Researcher: A target phenylalanine, set in a loop among other aromatic rings, marks this site on a peptidylprolyl isomerase from Iodobacter.

The target sequence is: MKILSFLLSLFILASCASTDTRPKQYLVSHIMCTTEQEANQALLRVQAAEPFEDVAKAMSTDPGTKNKGGRIAQWSAADAFSANFANEVKQLNIGQISAKPVKTEFGWHIVRVDAIQ

The starting minibinder is: MSEELKEAFEDFLEIVKNMKEYSKFEIAVAAGRLKNALKRNISDEEVKEVTGMTPEEIYEKYGEYLKLADNQ

The two are predicted to dock like this:
């Protein structure tokens, strides 16, 4: 009778890839408008439960994201954005939309945090 | 930090290679991501190991795009 005490333990070698401590990464959507008044209209529409993505397609002046539901394609640390935008991103929970328009050199933004890593 | 730099650099290169598909807002964000990853504590030697370029070479080759982040 064979001794079963020699069962090979399957070692999952989790490579300890403790390379860098990276800043928190955000996945973000926005609706960009030329004026604060237009951004307030966009905000009222999303607050009235119109899908954020549909409002972005209808109203955003950012040609790169408007037809993608406002999604900024890249994960990034908050400091990849201008100061006002970055500060808003850091204050939002996942799924939360900014309570007021955010001013940048590009215009006025309604911001949503879609994910955090 | 070198993983952040690698991702920021690779994503930035994709944007530069395909700039017609990206807005000025998106390019400015990618540039800001790369600039801040470069500043964030990586020696020139480590930057070269991760990206294949020194910080000076990156700014020399891509400086016009990185300037878009200077207005943030």
């Amino acid at each position: 009778m064979k001794i079963l005490s020699f069962l090979l333990s399957l070692f999952i070698l989790a490579s300890c890839a403790s390379t860098d401590t990276r800043p928190k990464q955000y996945l973000v959507s926005h609706i960009m408008c030329t004026t604060e008044q237009e951004a307030n209209q966009a905000l009222l529409r999303v607050q009235a439960a119109e899908p954020f993505e549909d409002v972005a397609k209808a109203m955003s002046t950012d040609p790169g994201t408007k037809n993608k539901g406002g999604r900024i394609a890249q994960w990034s640390a908050a400091d990849a954005f201008s100061a006002n935008f970055a500060n808003e991103v850091k204050q939002l929970n996942i799924g939360q939309i900014s309570a007021k328009p955010v001013k940048t050199e590009f215009g006025w933004h309604i911001v949503r945090v879609d994910a955090i890593q | 930090m070198s993983e952040e730099l690698k991702e920021a650099f690779e994503d930035f290169l994709e944007i530069v290679k395909n700039m017609k598909e990206y807005s000025k807002f998106e390019i400015a964000v990618a540039a800001g991501r790369l600039k801040n990853a470069l500043k964030r504590n990586i020696s020139d030697e480590e930057v070269k190991e991760v990206t294949g370029m020194t910080p000076e070479e990156i700014y020399e080759k891509y400086g016009e795009y990185l300037k878009l982040a200077d207005n943030q």

Modeller: All structures and binding effects here are predicted, not measured. That phenylalanine is the target's F106, and the binder's second helix lies against it.

Researcher: Consider the binder mutations F25L/R40L. Do they raise, lower or preserve binding?

Modeller: They lower predicted binding sharply, leaving no reliable pose. Binder F25 sits against target H30, I72, F85, F106 and H109, while loop residue R40 touches target P23 and forms a salt bridge with D79. Leucine supplies neither ring nor charge, so either loss could matter.

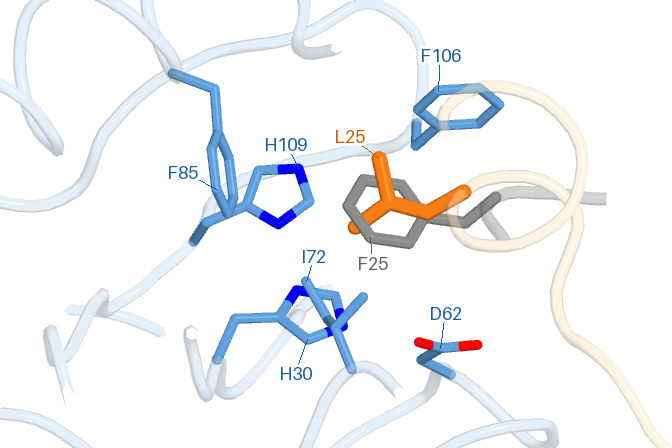
F25L is shown near target H30, F85, F106 and H109, with the old side chain gray, the new one orange and target residues blue. Dashes in these pictures mark polar contacts in a single prediction; the text goes by what most predictions agree on, which may be fewer bonds.

Researcher: How does R33S change affinity?

Modeller: It raises predicted affinity and becomes the incumbent. In helix 2, R33 hydrogen-bonds to the target's W75 backbone but lies near its R22, another positive charge. Serine only grazes target S76 and A80, so relieving repulsion or crowding probably outweighs the lost bond.

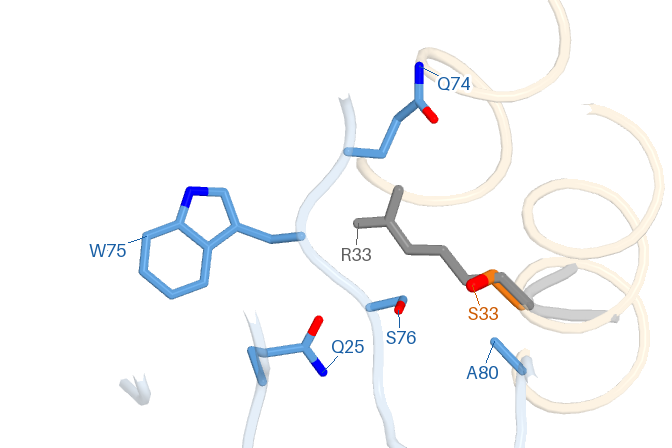
R33S is shown with target W75, S76 and A80.

Researcher: Judge D11E/E26T/L34F/N41S: does binding drop?

Modeller: Yes, predicted binding drops. In helix 2, E26 rests on target G64 and T65, whereas the shorter threonine merely brushes D62 and Q74. Binder E11 keeps the contact with target Q74, and positions 34 and 41 make no lasting contact. Lost packing is plausible but unproven as the cause.

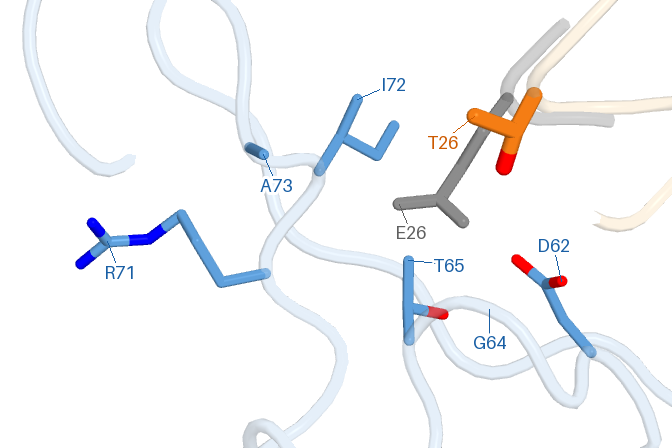
E26T is shown with target D62, G64 and T65.

Researcher: Does V29N help or hurt?

Modeller: It hurts badly in the prediction. Both side chains reach from helix 2 to target F81, but a polar amide probably pays for shedding water beside that ring. Binder N71 also loses target E105.

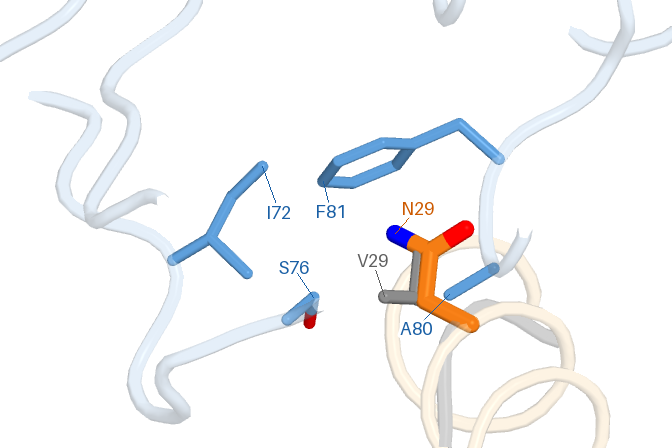
V29N is shown with target I72, A80 and F81.

Researcher: Does Y22W/E26R gain or lose affinity against the incumbent?

Modeller: It loses predicted affinity. Binder W22, in a loop, settles on target G64. R26 trades target G64 and T65 for I72 and a hydrogen bond to Q74. Binder K24 gains target F106 while E4 loses P23. These exchanges don't clearly explain the decline.

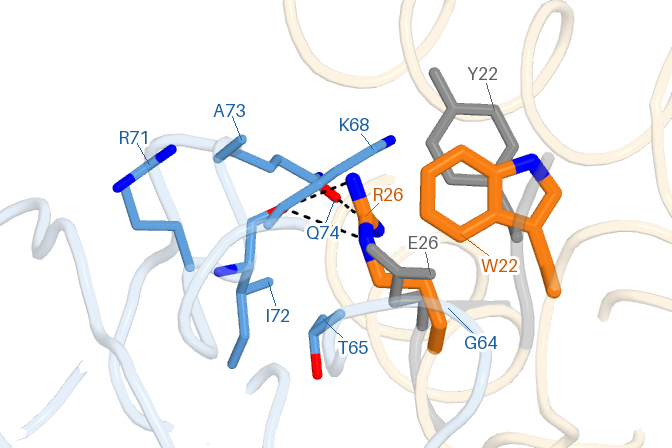
E26R and Y22W are shown with target G64, T65, I72 and Q74.

Researcher: Consider E4A. Is binding raised, lowered or preserved?

Modeller: Lowered, by prediction. E4, in helix 1, leans on target P23, and alanine makes no stable contact. Glutamate's carbon chain may provide useful packing against proline.

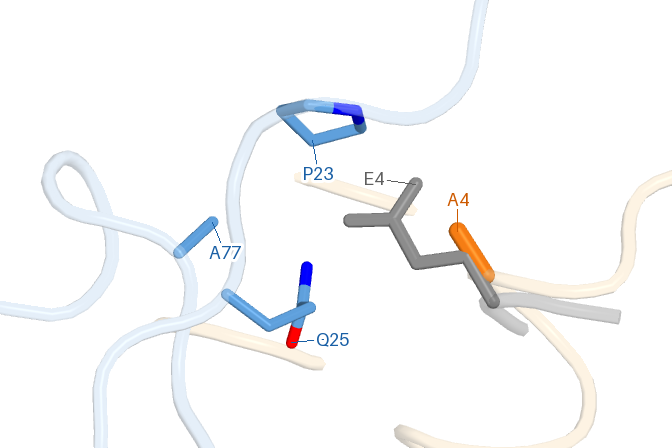
E4A is shown with target P23, Q25 and A77.

Researcher: How does M1L/E7A/S23R/L68Y change affinity?

Modeller: Predicted affinity falls steeply, with no dependable pose. Alanine cannot keep binder E7's salt bridge to target R22, and arginine may crowd the loop where binder S23 hydrogen-bonds to target D62. Binder M1 and L68 have only glancing contacts, but no single mutation can be blamed.

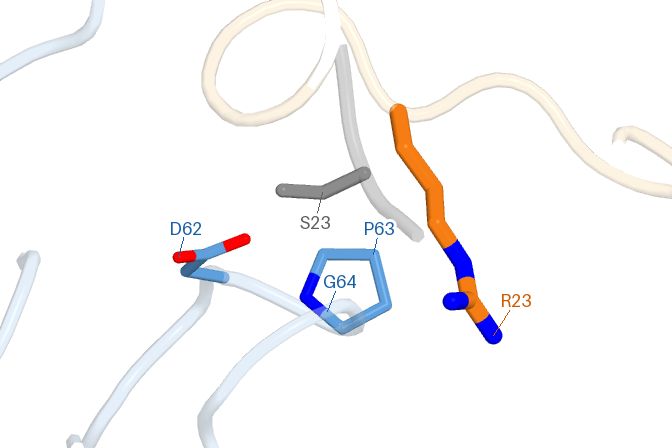
S23R is shown with target D62, P63 and G64.

Researcher: Judge Y22V/A28F/N36K/Q72S: does binding drop?

Modeller: Yes, the computed drop is large. Binder F28 adds target F81 to its F106 contact, though it may be too bulky. K36 loses asparagine's hydrogen bond to the target's D79 backbone. V22 lets go of target A73, S72 of target S82, and binder N71 of E105. The cost could be shared.

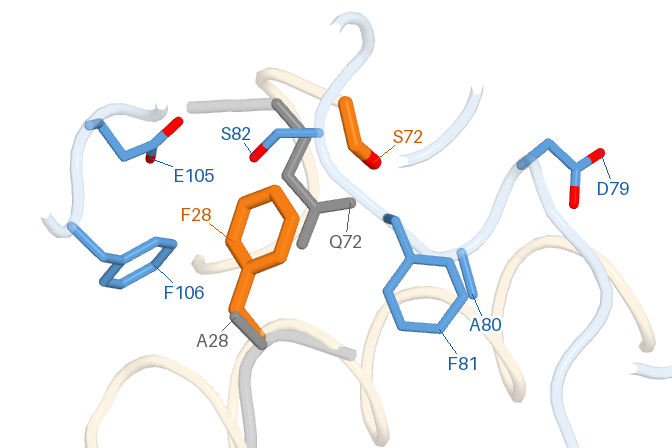
A28F and Q72S are shown with target F81, S82 and F106.

Researcher: Does S23N/V29A help or hurt?

Modeller: It hurts predicted binding greatly, and no convincing pose emerges. Alanine may leave a gap against target F81, while asparagine may be too large beside target D62 and P63.

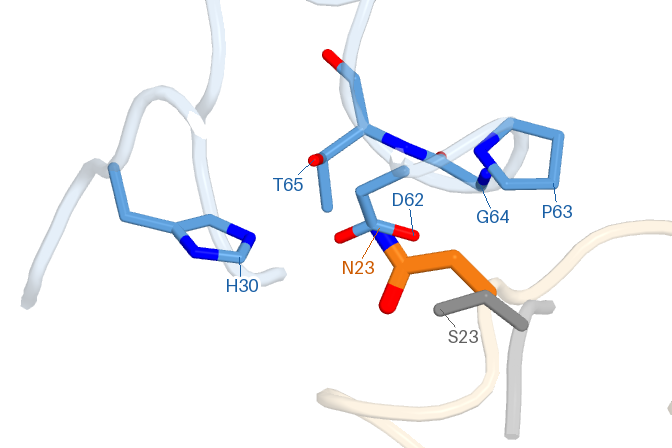
S23N, laid onto the earlier design's pose, is shown with target D62, P63 and G64.

Researcher: Does M1F/E4D gain or lose affinity?

Modeller: It loses modelled affinity. Binder F1 gives up light contact with target T21 and R22. D4 leaves target P23 for a salt bridge with R22, and binder Q72 gains F106 as N71 loses E105. The new charge pair apparently isn't enough to compensate.

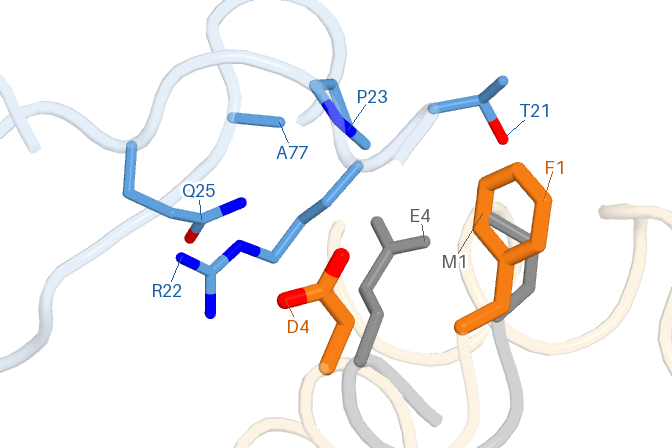
E4D and M1F are shown with target T21, R22 and P23.

Researcher: Consider E26I/N36E. What happens to binding?

Modeller: It is predicted to weaken. Binder I26 lies against target D62, T65 and I72, but E36 replaces a hydrogen bond with likely repulsion from target D79. Although binder Y22 and K24 gain contacts, helix 1 loses target R22, P23 and Q74, suggesting a shifted fit.

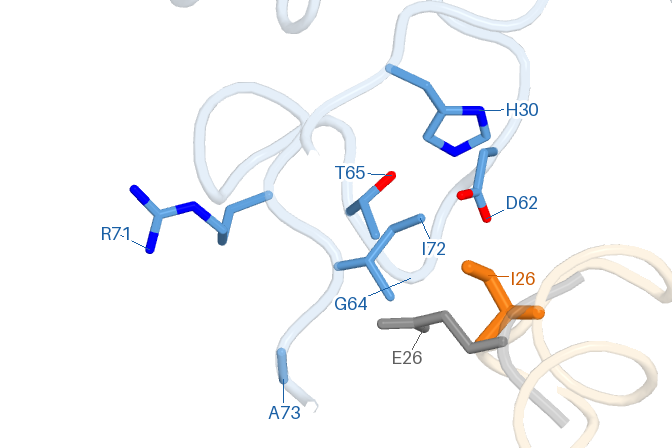
E26I is shown with target D62, T65 and I72.

Researcher: How does M1I/E21M/K24R/R40H change affinity?

Modeller: It lowers expected affinity substantially. Binder H40, shorter and mostly neutral, keeps neither target P23 nor the D79 salt bridge, making it the leading suspect. The other mutated positions are marginal contacts at most, and binder N71 loses target E105.

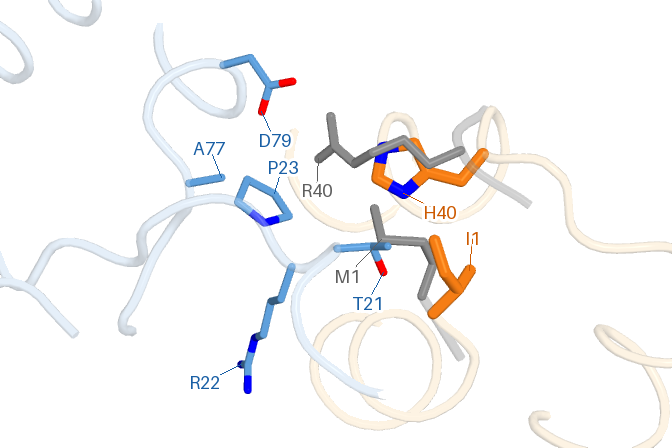
R40H and M1I are shown with target R22, P23 and D79.

Researcher: Judge D11L/K24A/R40Q/Q72L: does binding drop?

Modeller: Yes, steeply in the prediction, with no trustworthy pose. Glutamine cannot form R40's salt bridge with target D79, and leucines replace the polar groups facing target Q74 and S82. Binder K24 only skims target F106. R40 is again suspect, though never changed alone.

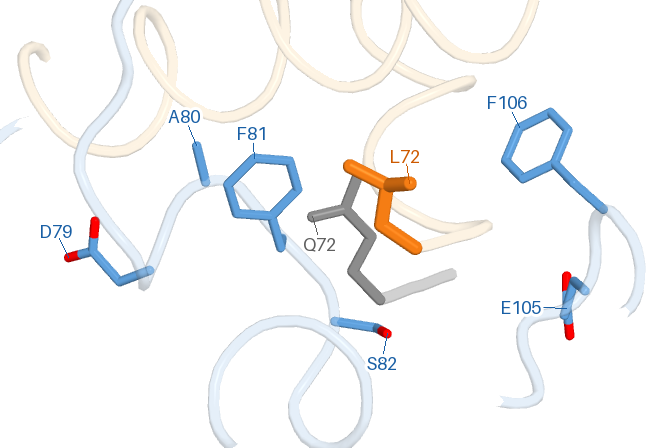
Q72L is shown with target F81, S82 and F106.

Researcher: Does Y22I/F25M/E26Q/L68F help or hurt?

Modeller: It hurts heavily, by prediction, and the pose is uncertain. Flexible methionine may poorly replace binder F25 among the target's rings, which include F81 in the incumbent. The changes facing target A73, T65 and E105 could also contribute.

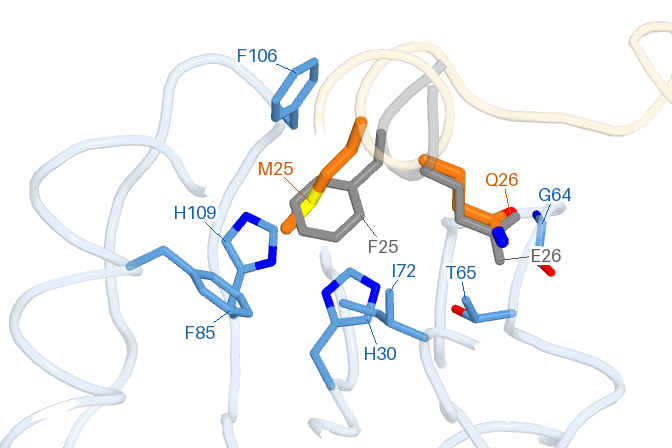
F25M and E26Q are shown with target H30, T65, F85 and F106.

Researcher: Does E4D/E7R gain or lose affinity?

Modeller: It loses computed affinity. Binder D4 only brushes target P23 and Q25. Reversing the charge at position 7 removes the salt bridge with target R22, leaving faint contact with Q25 and Q117. Binder N71 also loses target E105. A looser helix 1 is a likely cause.

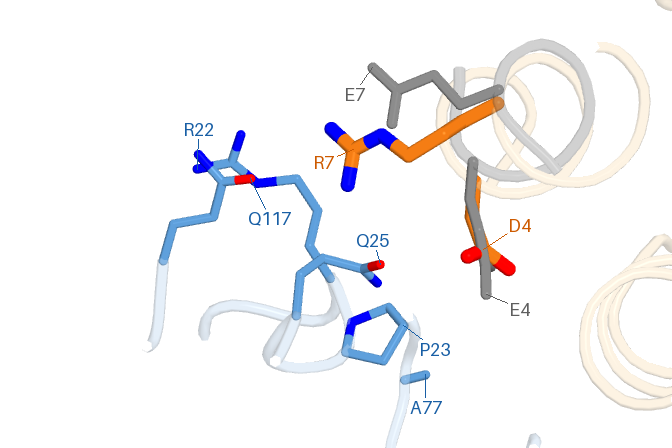
E4D and E7R are shown with target R22, P23 and Q25.

Researcher: Consider M1S/E21Q. Is binding raised, lowered or preserved?

Modeller: Raised, in the prediction, and this candidate becomes the incumbent, keeping R33S. Binder S1 nestles against target D20 and R22, where methionine only grazes T21 and R22. Q21 drops a loop charge and faint contacts with target G64 and K68. A small polar terminus may fit better, but either mutation could be responsible.

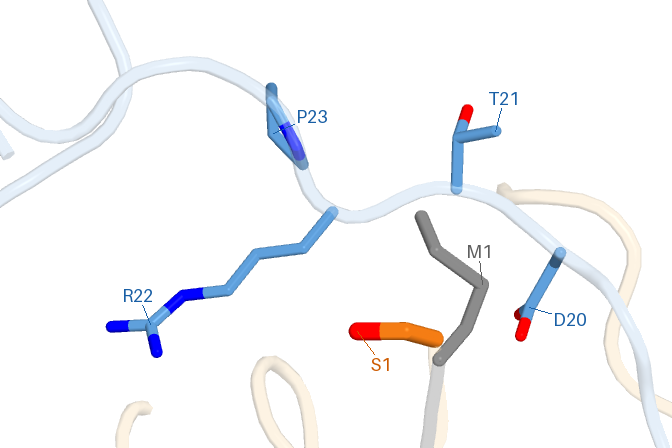
M1S is shown with target D20, T21 and R22.

Researcher: How does D11E/Q21D change affinity?

Modeller: It lowers predicted affinity. Binder E11 retains target Q74, and D21 gains a backbone hydrogen bond to target K68. Binder Y22 and E26 engage target A73, while S23 loses P63 and E26 loses G64. The contacts leave the decline unexplained.

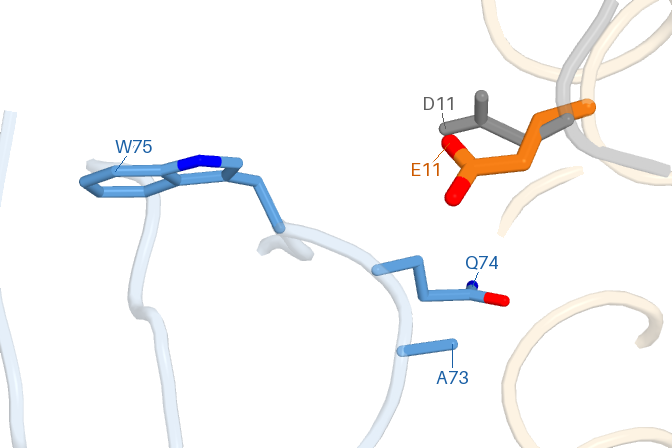
D11E is shown with target A73, Q74 and W75.

Researcher: Judge F9Y/S23G/N41D/I42V: does binding drop?

Modeller: No, predicted binding climbs, giving a new incumbent. Binder G23 surrenders the hydrogen bond to target D62, D41 grazes target T21, and Y9 and V42 make no lasting contact. Binder Q21 now hydrogen-bonds through its backbone to target K68, Y22 meets A73, and E26 bonds to the A73 backbone, escaping D62's like charge. Glycine may let the loop resettle, but similar contacts accompany D11E/Q21D, so they cannot alone explain the gain.

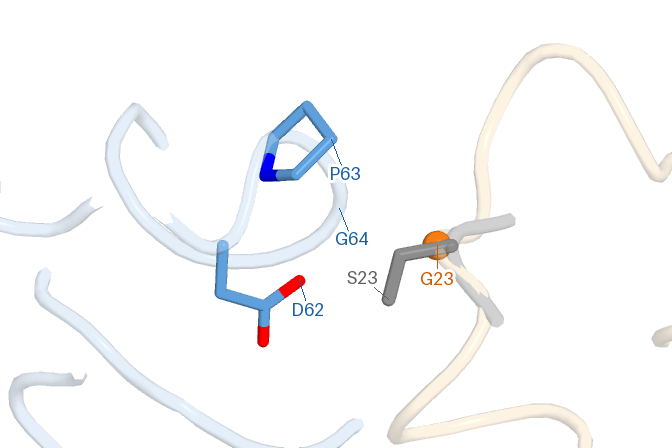
S23G is shown with target D62, P63 and G64.

Researcher: Which design comes out best?

Modeller: That incumbent, carrying M1S/F9Y/E21Q/S23G/R33S/N41D/I42V. It is predicted to bind far better than the start, with a confidently modelled interface.

Its sequence is: SSEELKEAYEDFLEIVKNMKQYGKFEIAVAAGSLKNALKRDVSDEEVKEVTGMTPEEIYEKYGEYLKLADNQ

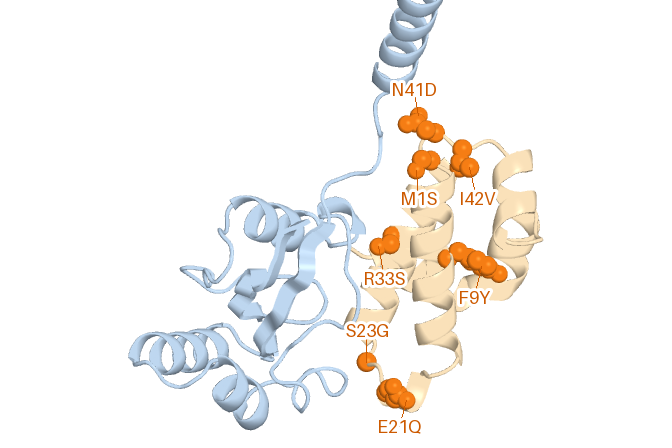
The final complex shows the target in pale blue, the binder in pale orange and the changed side chains as orange spheres.

Researcher: What does this target want from a binder?

Modeller: The predictions favor a nonpolar center on helix 2: aromatic F25 among the target's rings, small A28 against F106, and V29 against F81. Around it, they favor binder N36 and positive R40 at target D79, negative E7 at target R22, E4 reaching target P23, and E26 beside target T65 and A73. Binder D11 and Q72 add polar side chains at target Q74 and S82.

Small residues appear to suit binder positions 1, 23 and 33. The predictions discourage asparagine at 29, alanine at 4, and like charges facing target R22 or D79. Only the preferences at 4, 29 and 33 rest on single mutations; the others are inferred from combined changes.